# Reading the interface of a minibinder for a hydrogenase maturation protease

The target is a bacterial endopeptidase of the HyaD/HybD family, whose members trim the large subunit of nickel-iron hydrogenases during maturation.

Target sequence: MSILVLGLGNIIMTDDGVGGRAVETLRARFTFPRGVRIEDGGTLGLDLLPMFEGVDRLLIIDALEMDAAPGTLLRLEGDEVPRALASKVSVHQMGIQDLLAVAELQGHLPQELVVWGVQPQTVEMGVELSLEVAATFEELLDGVLGELRGWGVEITPGEAVEV

Starting minibinder, 76 residues: MTVYIAELTDADGNYREKEIDRDTYNHLVRFAKRFVEAGYAEEASPGDQSMYFDEDEDAVYIDKDGTRVRVYEEEQ

Here is the predicted structure of the unmutated complex.
Amino acid sequence: MSILVLGLGNIIMTDDGVGGRAVETLRARFTFPRGVRIEDGGTLGLDLLPMFEGVDRLLIIDALEMDAAPGTLLRLEGDEVPRALASKVSVHQMGIQDLLAVAELQGHLPQELVVWGVQPQTVEMGVELSLEVAATFEELLDGVLGELRGWGVEITPGEAVEV
Amino acid sequence: MTVYIAELTDADGNYREKEIDRDTYNHLVRFAKRFVEAGYAEEASPGDQSMYFDEDEDAVYIDKDGTRVRVYEEEQ
């Protein structure tokens, strides 16, 4: 079973970097079994497509503009992902919708797809999360970990875990 | 004591510095390393994001609009 956890977004644009921040934090705090890849995709757009080859389950973490209160979390899965994203825009140029559409044309769309989104407070130059997004960051991580455990992933703490 | 600094220049050329935490610094450095190891830094297209390590081996990020971030560590 091949699982990819992919954080998207621009790491120098405050809350648009939440996806990358989440995957880096997961790597720092936990050890994952073989077959689970935790990757920061940045804003590489279509250059990410080779990573999807052979992936059975894909979990994407991204900042999503959804007209909600800053820090609001959104979980989308399966068929609801394309429908929900038709009216929502990732805060970076190559959004999840475009990436998934090309993956589908290549025959590389994963069997299971989950998106965990966060409503940004700010998207401007900066390398730290806003206060509202930072306040929900641990809940985001708990959601991602819960997803992986629901897929049967055994997650163990990393060597230097801080509670 | 090590402190971590981000030097930020926006698209209009306005410059500022900010002390950042270690996790933020480590994230930026690790991402830059992966970008360079994948070969993207040598083949950057016009208008693409670029990342490299400068002559002091500090990570530099340049966004497509010219926004620039350089991160480094400093002993006190």

The target site is built largely from loops, including Asn10 to Met13, Gly42 to Leu44 and Met125 to Glu128, together with a helix bearing Gly20, Arg21, Glu24 and Arg27. All structures and binding effects here come from a model, with nothing measured in the laboratory.

Each step makes replacements in the current lead, meaning the best binder so far.

## 1. F31D/R34I

Binder residues Phe31 and Arg34 lie in the first helix. Their contacts are unknown, because the model cannot place the starting design reliably. The pair is predicted to weaken binding and is dropped. Placement stays uncertain, so no contact explains the loss.

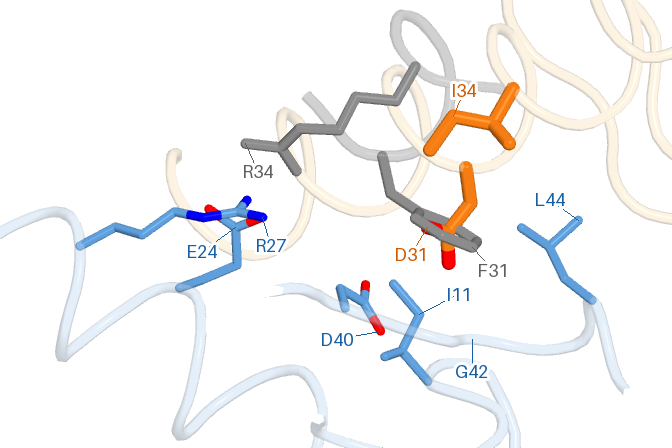
F31D/R34I near target Ile11, Glu24, Arg27 and Asp40, with old side chains in gray, new ones in orange and target residues in blue. The close-ups each come from a single predicted structure, whose polar contacts are dashed; the text follows the consensus of the predictions, so the two can differ.

## 2. L8I/D10Y

Leu8 and Asp10, in the binder's first strand, likewise have no known partners. Predicted binding is essentially unchanged. The binder still lacks a dependable position, and the starting design remains the current lead.

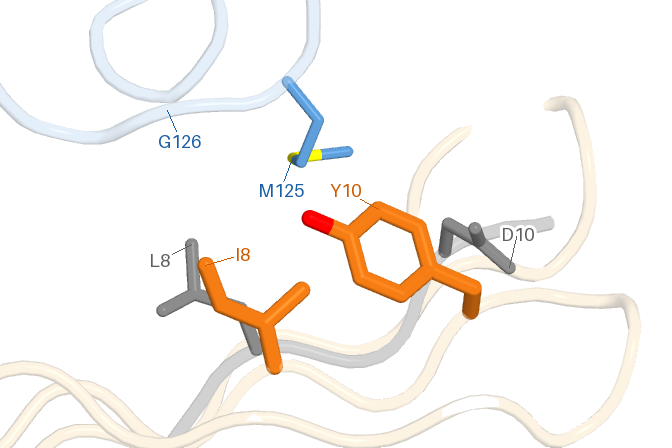
L8I/D10Y beside target Met125 and Gly126.

## 3. K64Y

Lys64, a binder loop residue with undefined contacts, trades its charge for an aromatic ring. By the model, this variant is less likely to bind, and it is set aside. Its docking is too uncertain to suggest why.

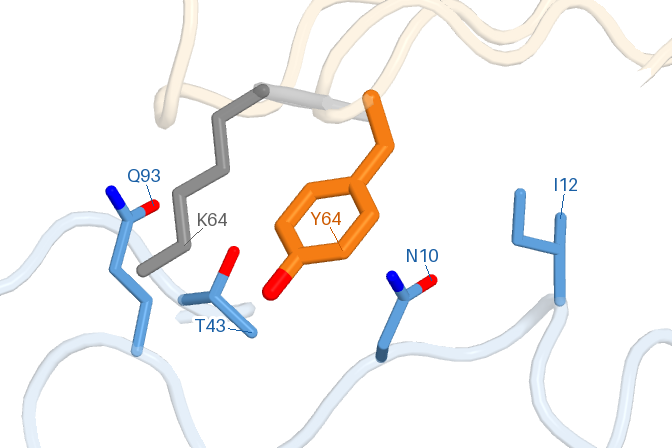
K64Y near target Asn10, Ile12, Thr43 and Gln93, with the old binder overlaid on the new pose.

## 4. V69Y

Val69, in the binder's fifth strand, has no assignable contacts. Tyrosine leaves predicted binding about the same and is not kept. The ring rests against target Ile12 and Met13, so gaining a plausible contact need not improve a design.

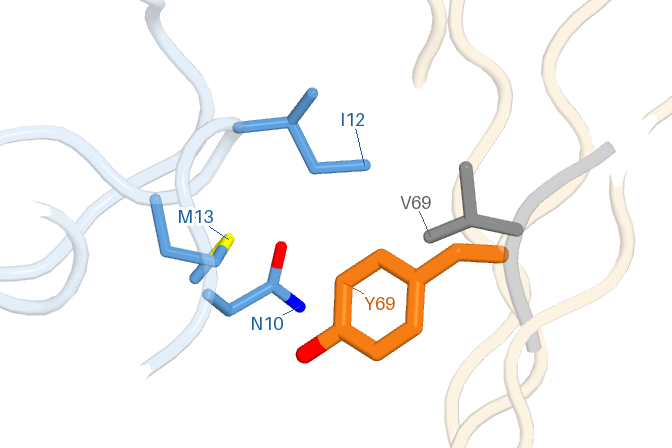
V69Y with target Asn10, Ile12 and Met13, the old binder superimposed on the new pose.

## 5. Y61I

Tyr61 sits in the binder's fourth strand, its partners also unresolved. Isoleucine is predicted to strengthen binding greatly, and the variant becomes the current lead. Ile61 nestles against target Ile11 and Ile12. These aliphatic side chains probably suit a wholly nonpolar partner better than tyrosine, whose hydroxyl is costly to bury.

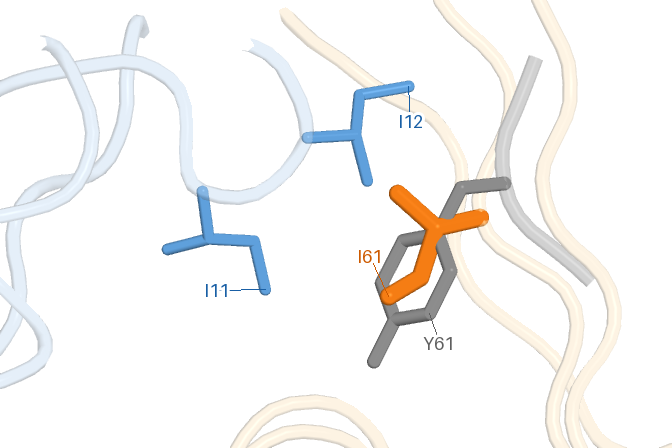
Y61I beside target Ile11 and Ile12.

## 6. H27F

His27, in the binder's first helix, touches target Ile11, Arg21 and Glu24 and hydrogen-bonds to the backbone of Gly20. The modelled interface improves with phenylalanine, which is carried forward.

Phe27 loses the hydrogen bond but lies against the same residues. Binder Phe31 also reaches target Gly20, while binder Leu28 leaves target Ile11. Glycine exposes a flat patch of helix, and covering it with a nonpolar ring may be worth more than the lost bond.

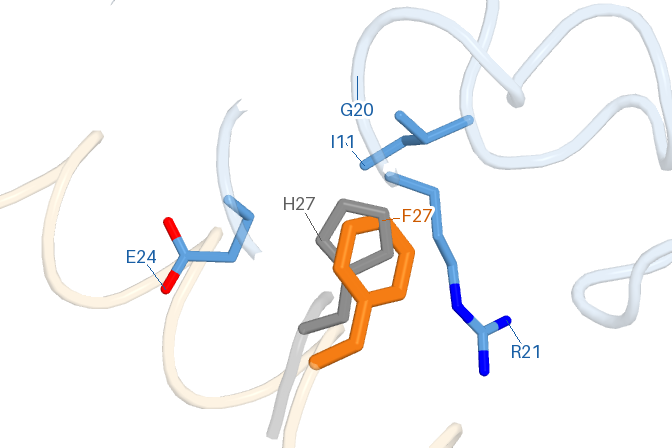
H27F among target Ile11, Gly20, Arg21 and Glu24.

## 7. F31A/T67N

The binder's helical Phe31 contacts target Ile11, Gly20 and Asp40, and its fifth-strand Thr67 contacts target Met125. Predicted binding is improved, and both replacements join the current lead.

Ala31 only grazes target Ile11 and Glu24, while Asn67 stays on Met125. Binder Met51 and Asp63 gain packing with target Ile11 and Asn10, respectively. Binder Asp10 leaves Met125, and binder Gln49 loses its hydrogen bond to target Asn10. Removing the ring may let the binder settle differently, but neither replacement is tested alone.

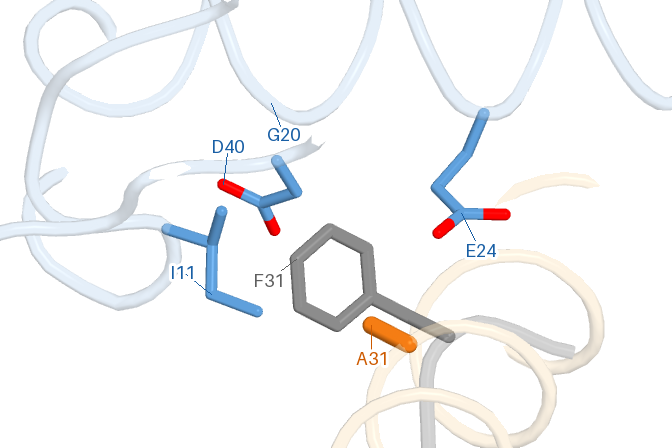
F31A with target Ile11, Gly20, Glu24 and Asp40.

## 8. R30P/I61H

Arg30 in the binder helix brushes target Glu24 and Ala28, while binder Ile61 rests on target Ile12. The modelled interface deteriorates, so the pair is discarded.

Pro30 skims Glu24, His61 meets Ile11 and Ile12, and binder Met51 loses Ile11. Proline may distort the helix, and histidine brings polar atoms to a greasy patch. Either could be responsible.

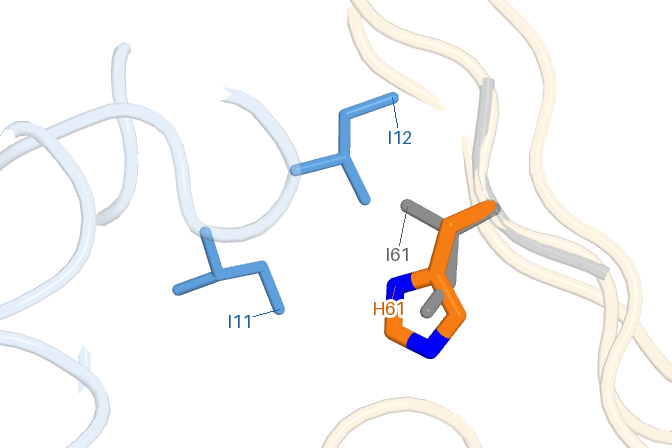
I61H next to target Ile11 and Ile12.

## 9. Y40K/R68E

Binder loop residue Tyr40 leans on target Leu44, and Arg68 in the fifth strand just reaches target Ile12 and Met125. The variant is about as likely to bind, by the model, and is not adopted.

Lys40 finds no lasting partner, while Glu68 keeps the same faint contacts. Binder Met51 and Asp63 lose their packing on Ile11 and Asn10, but binder Asp48 moves away from the like-charged target Asp47. These shifts may be minor or may cancel.

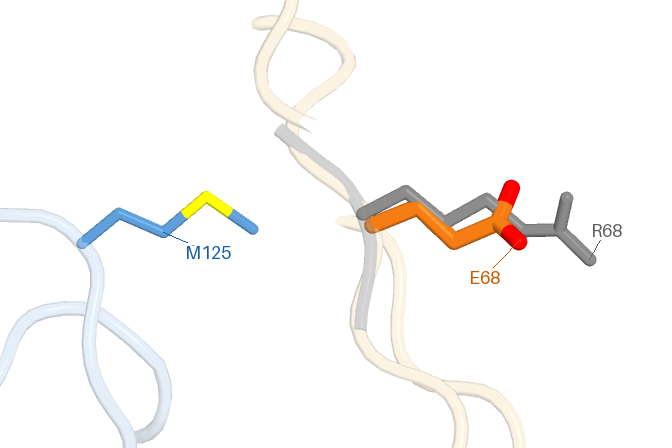
R68E near target Met125.

## 10. R22F/M51N

Arg22 in the binder helix lightly touches target Val163, and third-strand Met51 sits against target Ile11. Predicted binding is reduced, and the current lead stands.

Neither new side chain holds a contact. Binder Phe35 picks up target Ile11 and Asp40, while binder Asp63 loses its packing on Asn10. Removing methionine's hydrophobic surface is a plausible cause, although the pairing leaves that open.

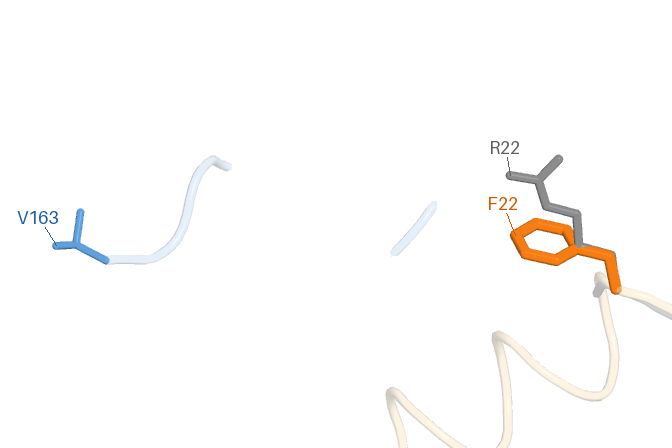
R22F near target Val163.

## 11. D21S

Asp21, in a binder loop, lies close to another negative charge, target Glu128. With serine, predicted binding is unchanged, so aspartate stays.

Binder Ser21 and Thr24 both hydrogen-bond to Glu128, but binder Lys18 loses its salt bridge to it. That loss may offset the new bonds and the relief from repulsion.

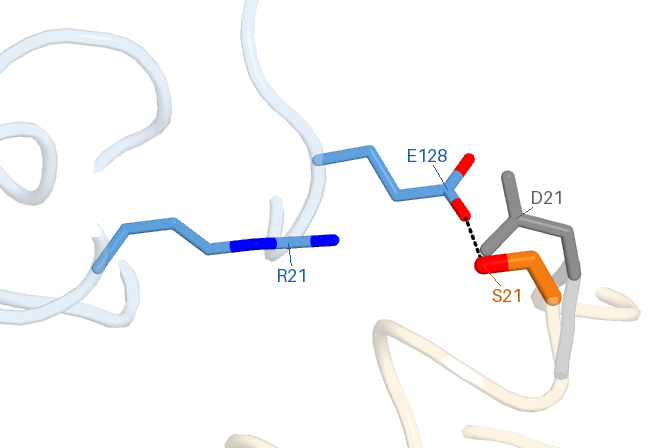
D21S with target Arg21 and Glu128.

## 12. Y40K

Binder Tyr40, the loop contact for target Leu44, is now replaced alone. The modelled interface is neither better nor worse, and the replacement is left out.

Lys40 again has no stable partner. Among other shifts, binder Ile20 and Thr24 settle against target Glu128. The Leu44 contact appears dispensable.

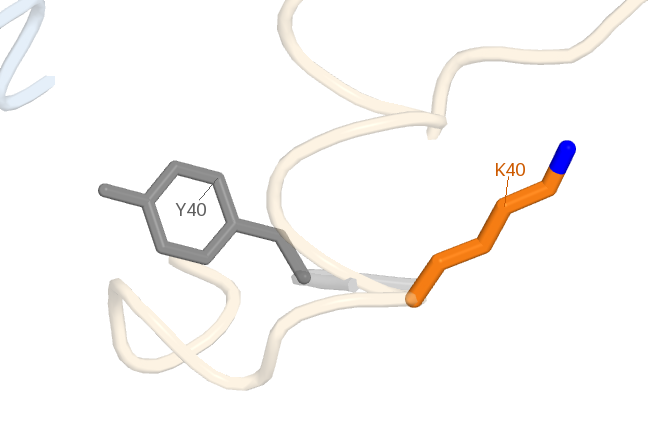
Y40K, with the old binder overlaid on the new pose and no target residue near enough to draw.

## 13. D63E

Asp63, in the binder's fourth strand, hydrogen-bonds to target Asn10 and fits against Asn10 and Ile12. Lengthening it by one methylene is predicted to weaken binding, and aspartate is retained.

Glu63 makes no consistent contact, and binder Ile61 comes off Ile12, although binder Ile20 and Thr24 gain contacts in the target's Val127 and Glu128 region. Since the charge is conserved, reach and geometry probably matter here.

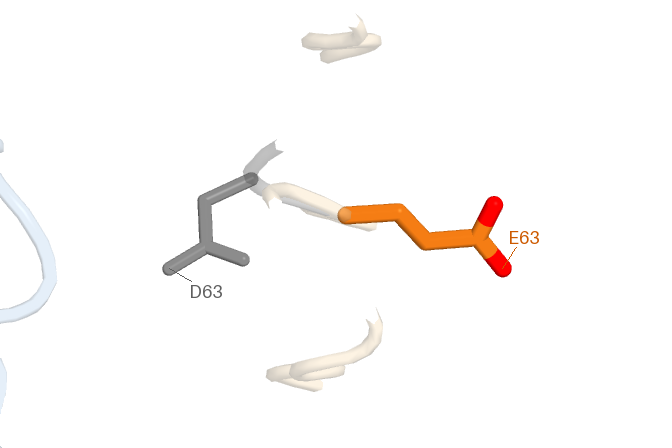
D63E, with the old binder superimposed on the new pose and no target residue within drawing range.

## 14. I61F

Binder Ile61, which rests on target Ile12, becomes aromatic. Predicted binding holds steady, and the current lead keeps isoleucine.

Phe61 contacts both Ile11 and Ile12. A ring can evidently fit, which suggests that tyrosine's drawback is its hydroxyl more than its bulk, though other positions have changed since step 5.

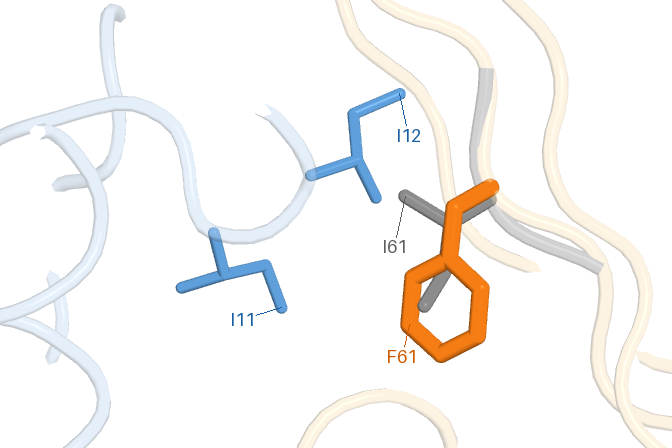
I61F beside target Ile11 and Ile12.

## 15. T9L

Thr9, in the binder's first strand, makes glancing contact with target Met125. Leucine makes the design no more or less likely to bind, by the model, and is not kept. Its contact is equally faint, so the added hydrophobic surface probably goes unused.

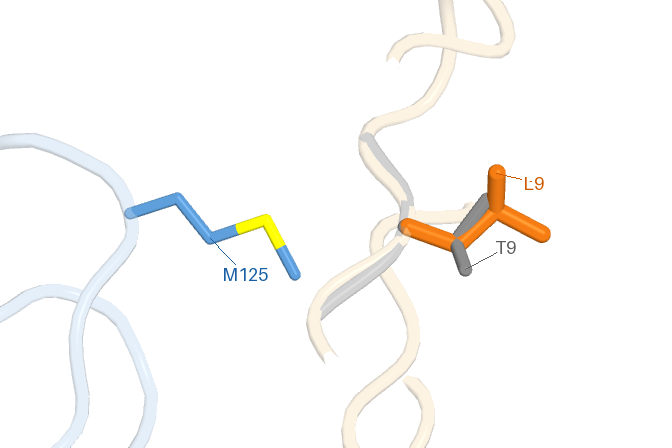
T9L near target Met125.

## 16. R22E

This replacement reverses the charge of binder Arg22, the helix residue that skims target Val163. Predicted binding is about the same, and arginine stays.

Glu22 has no persistent partner, while binder Thr24 gains contact with target Glu128. This tolerance points toward M51N as the cause in step 10, without clearing phenylalanine at position 22.

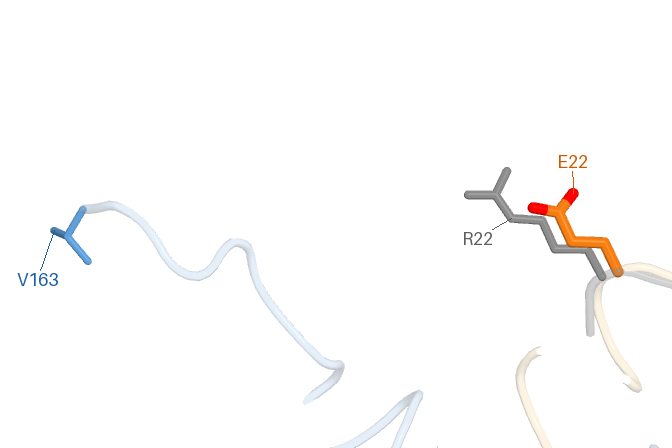
R22E near target Val163.

## The best design and what the target wants

The best design is the one from step 7, carrying H27F/F31A/Y61I/T67N. It has a confidently modelled interface and is predicted to bind far better than the start.

Final sequence: MTVYIAELTDADGNYREKEIDRDTYNFLVRAAKRFVEAGYAEEASPGDQSMYFDEDEDAVIIDKDGNRVRVYEEEQ

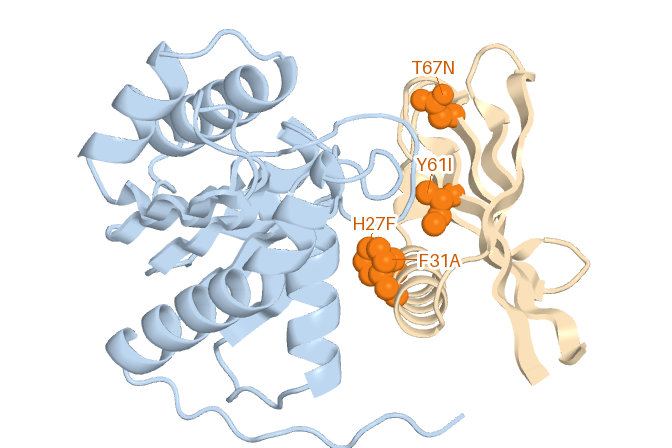
The whole final complex, with the target in pale blue, the binder in pale orange and side chains that differ from the start as orange spheres.

Above all, the predictions favor nonpolar cover for target Ile11 and Ile12. Binder position 61 suits isoleucine or phenylalanine, with Met51 and Val69 contacting the same patch. Position 27 favors phenylalanine over histidine against the target helix around Gly20, and position 63 favors a short aspartate that hydrogen-bonds to target Asn10. Binder Ala31 and Asn67 are supported only as a pair.

Around this core, binder Leu8 and Leu28 touch target Met125 and Val127, respectively, and binder Lys18 and Arg34 form salt bridges with target Glu128 and Glu24. Their individual contributions are untested.

The predictions disfavor tyrosine at 61, glutamate at 63 and, in the starting design, tyrosine at 64. Paired replacements also caution, less firmly, against a helix proline at 30, histidine at 61, asparagine at 51 and the F31D/R34I combination. Single replacements at binder positions 9, 21, 22 and 40 change little, so the model favors getting a close fit around target Asn10, Ile11, Ile12 and Gly20 before adjusting the rim.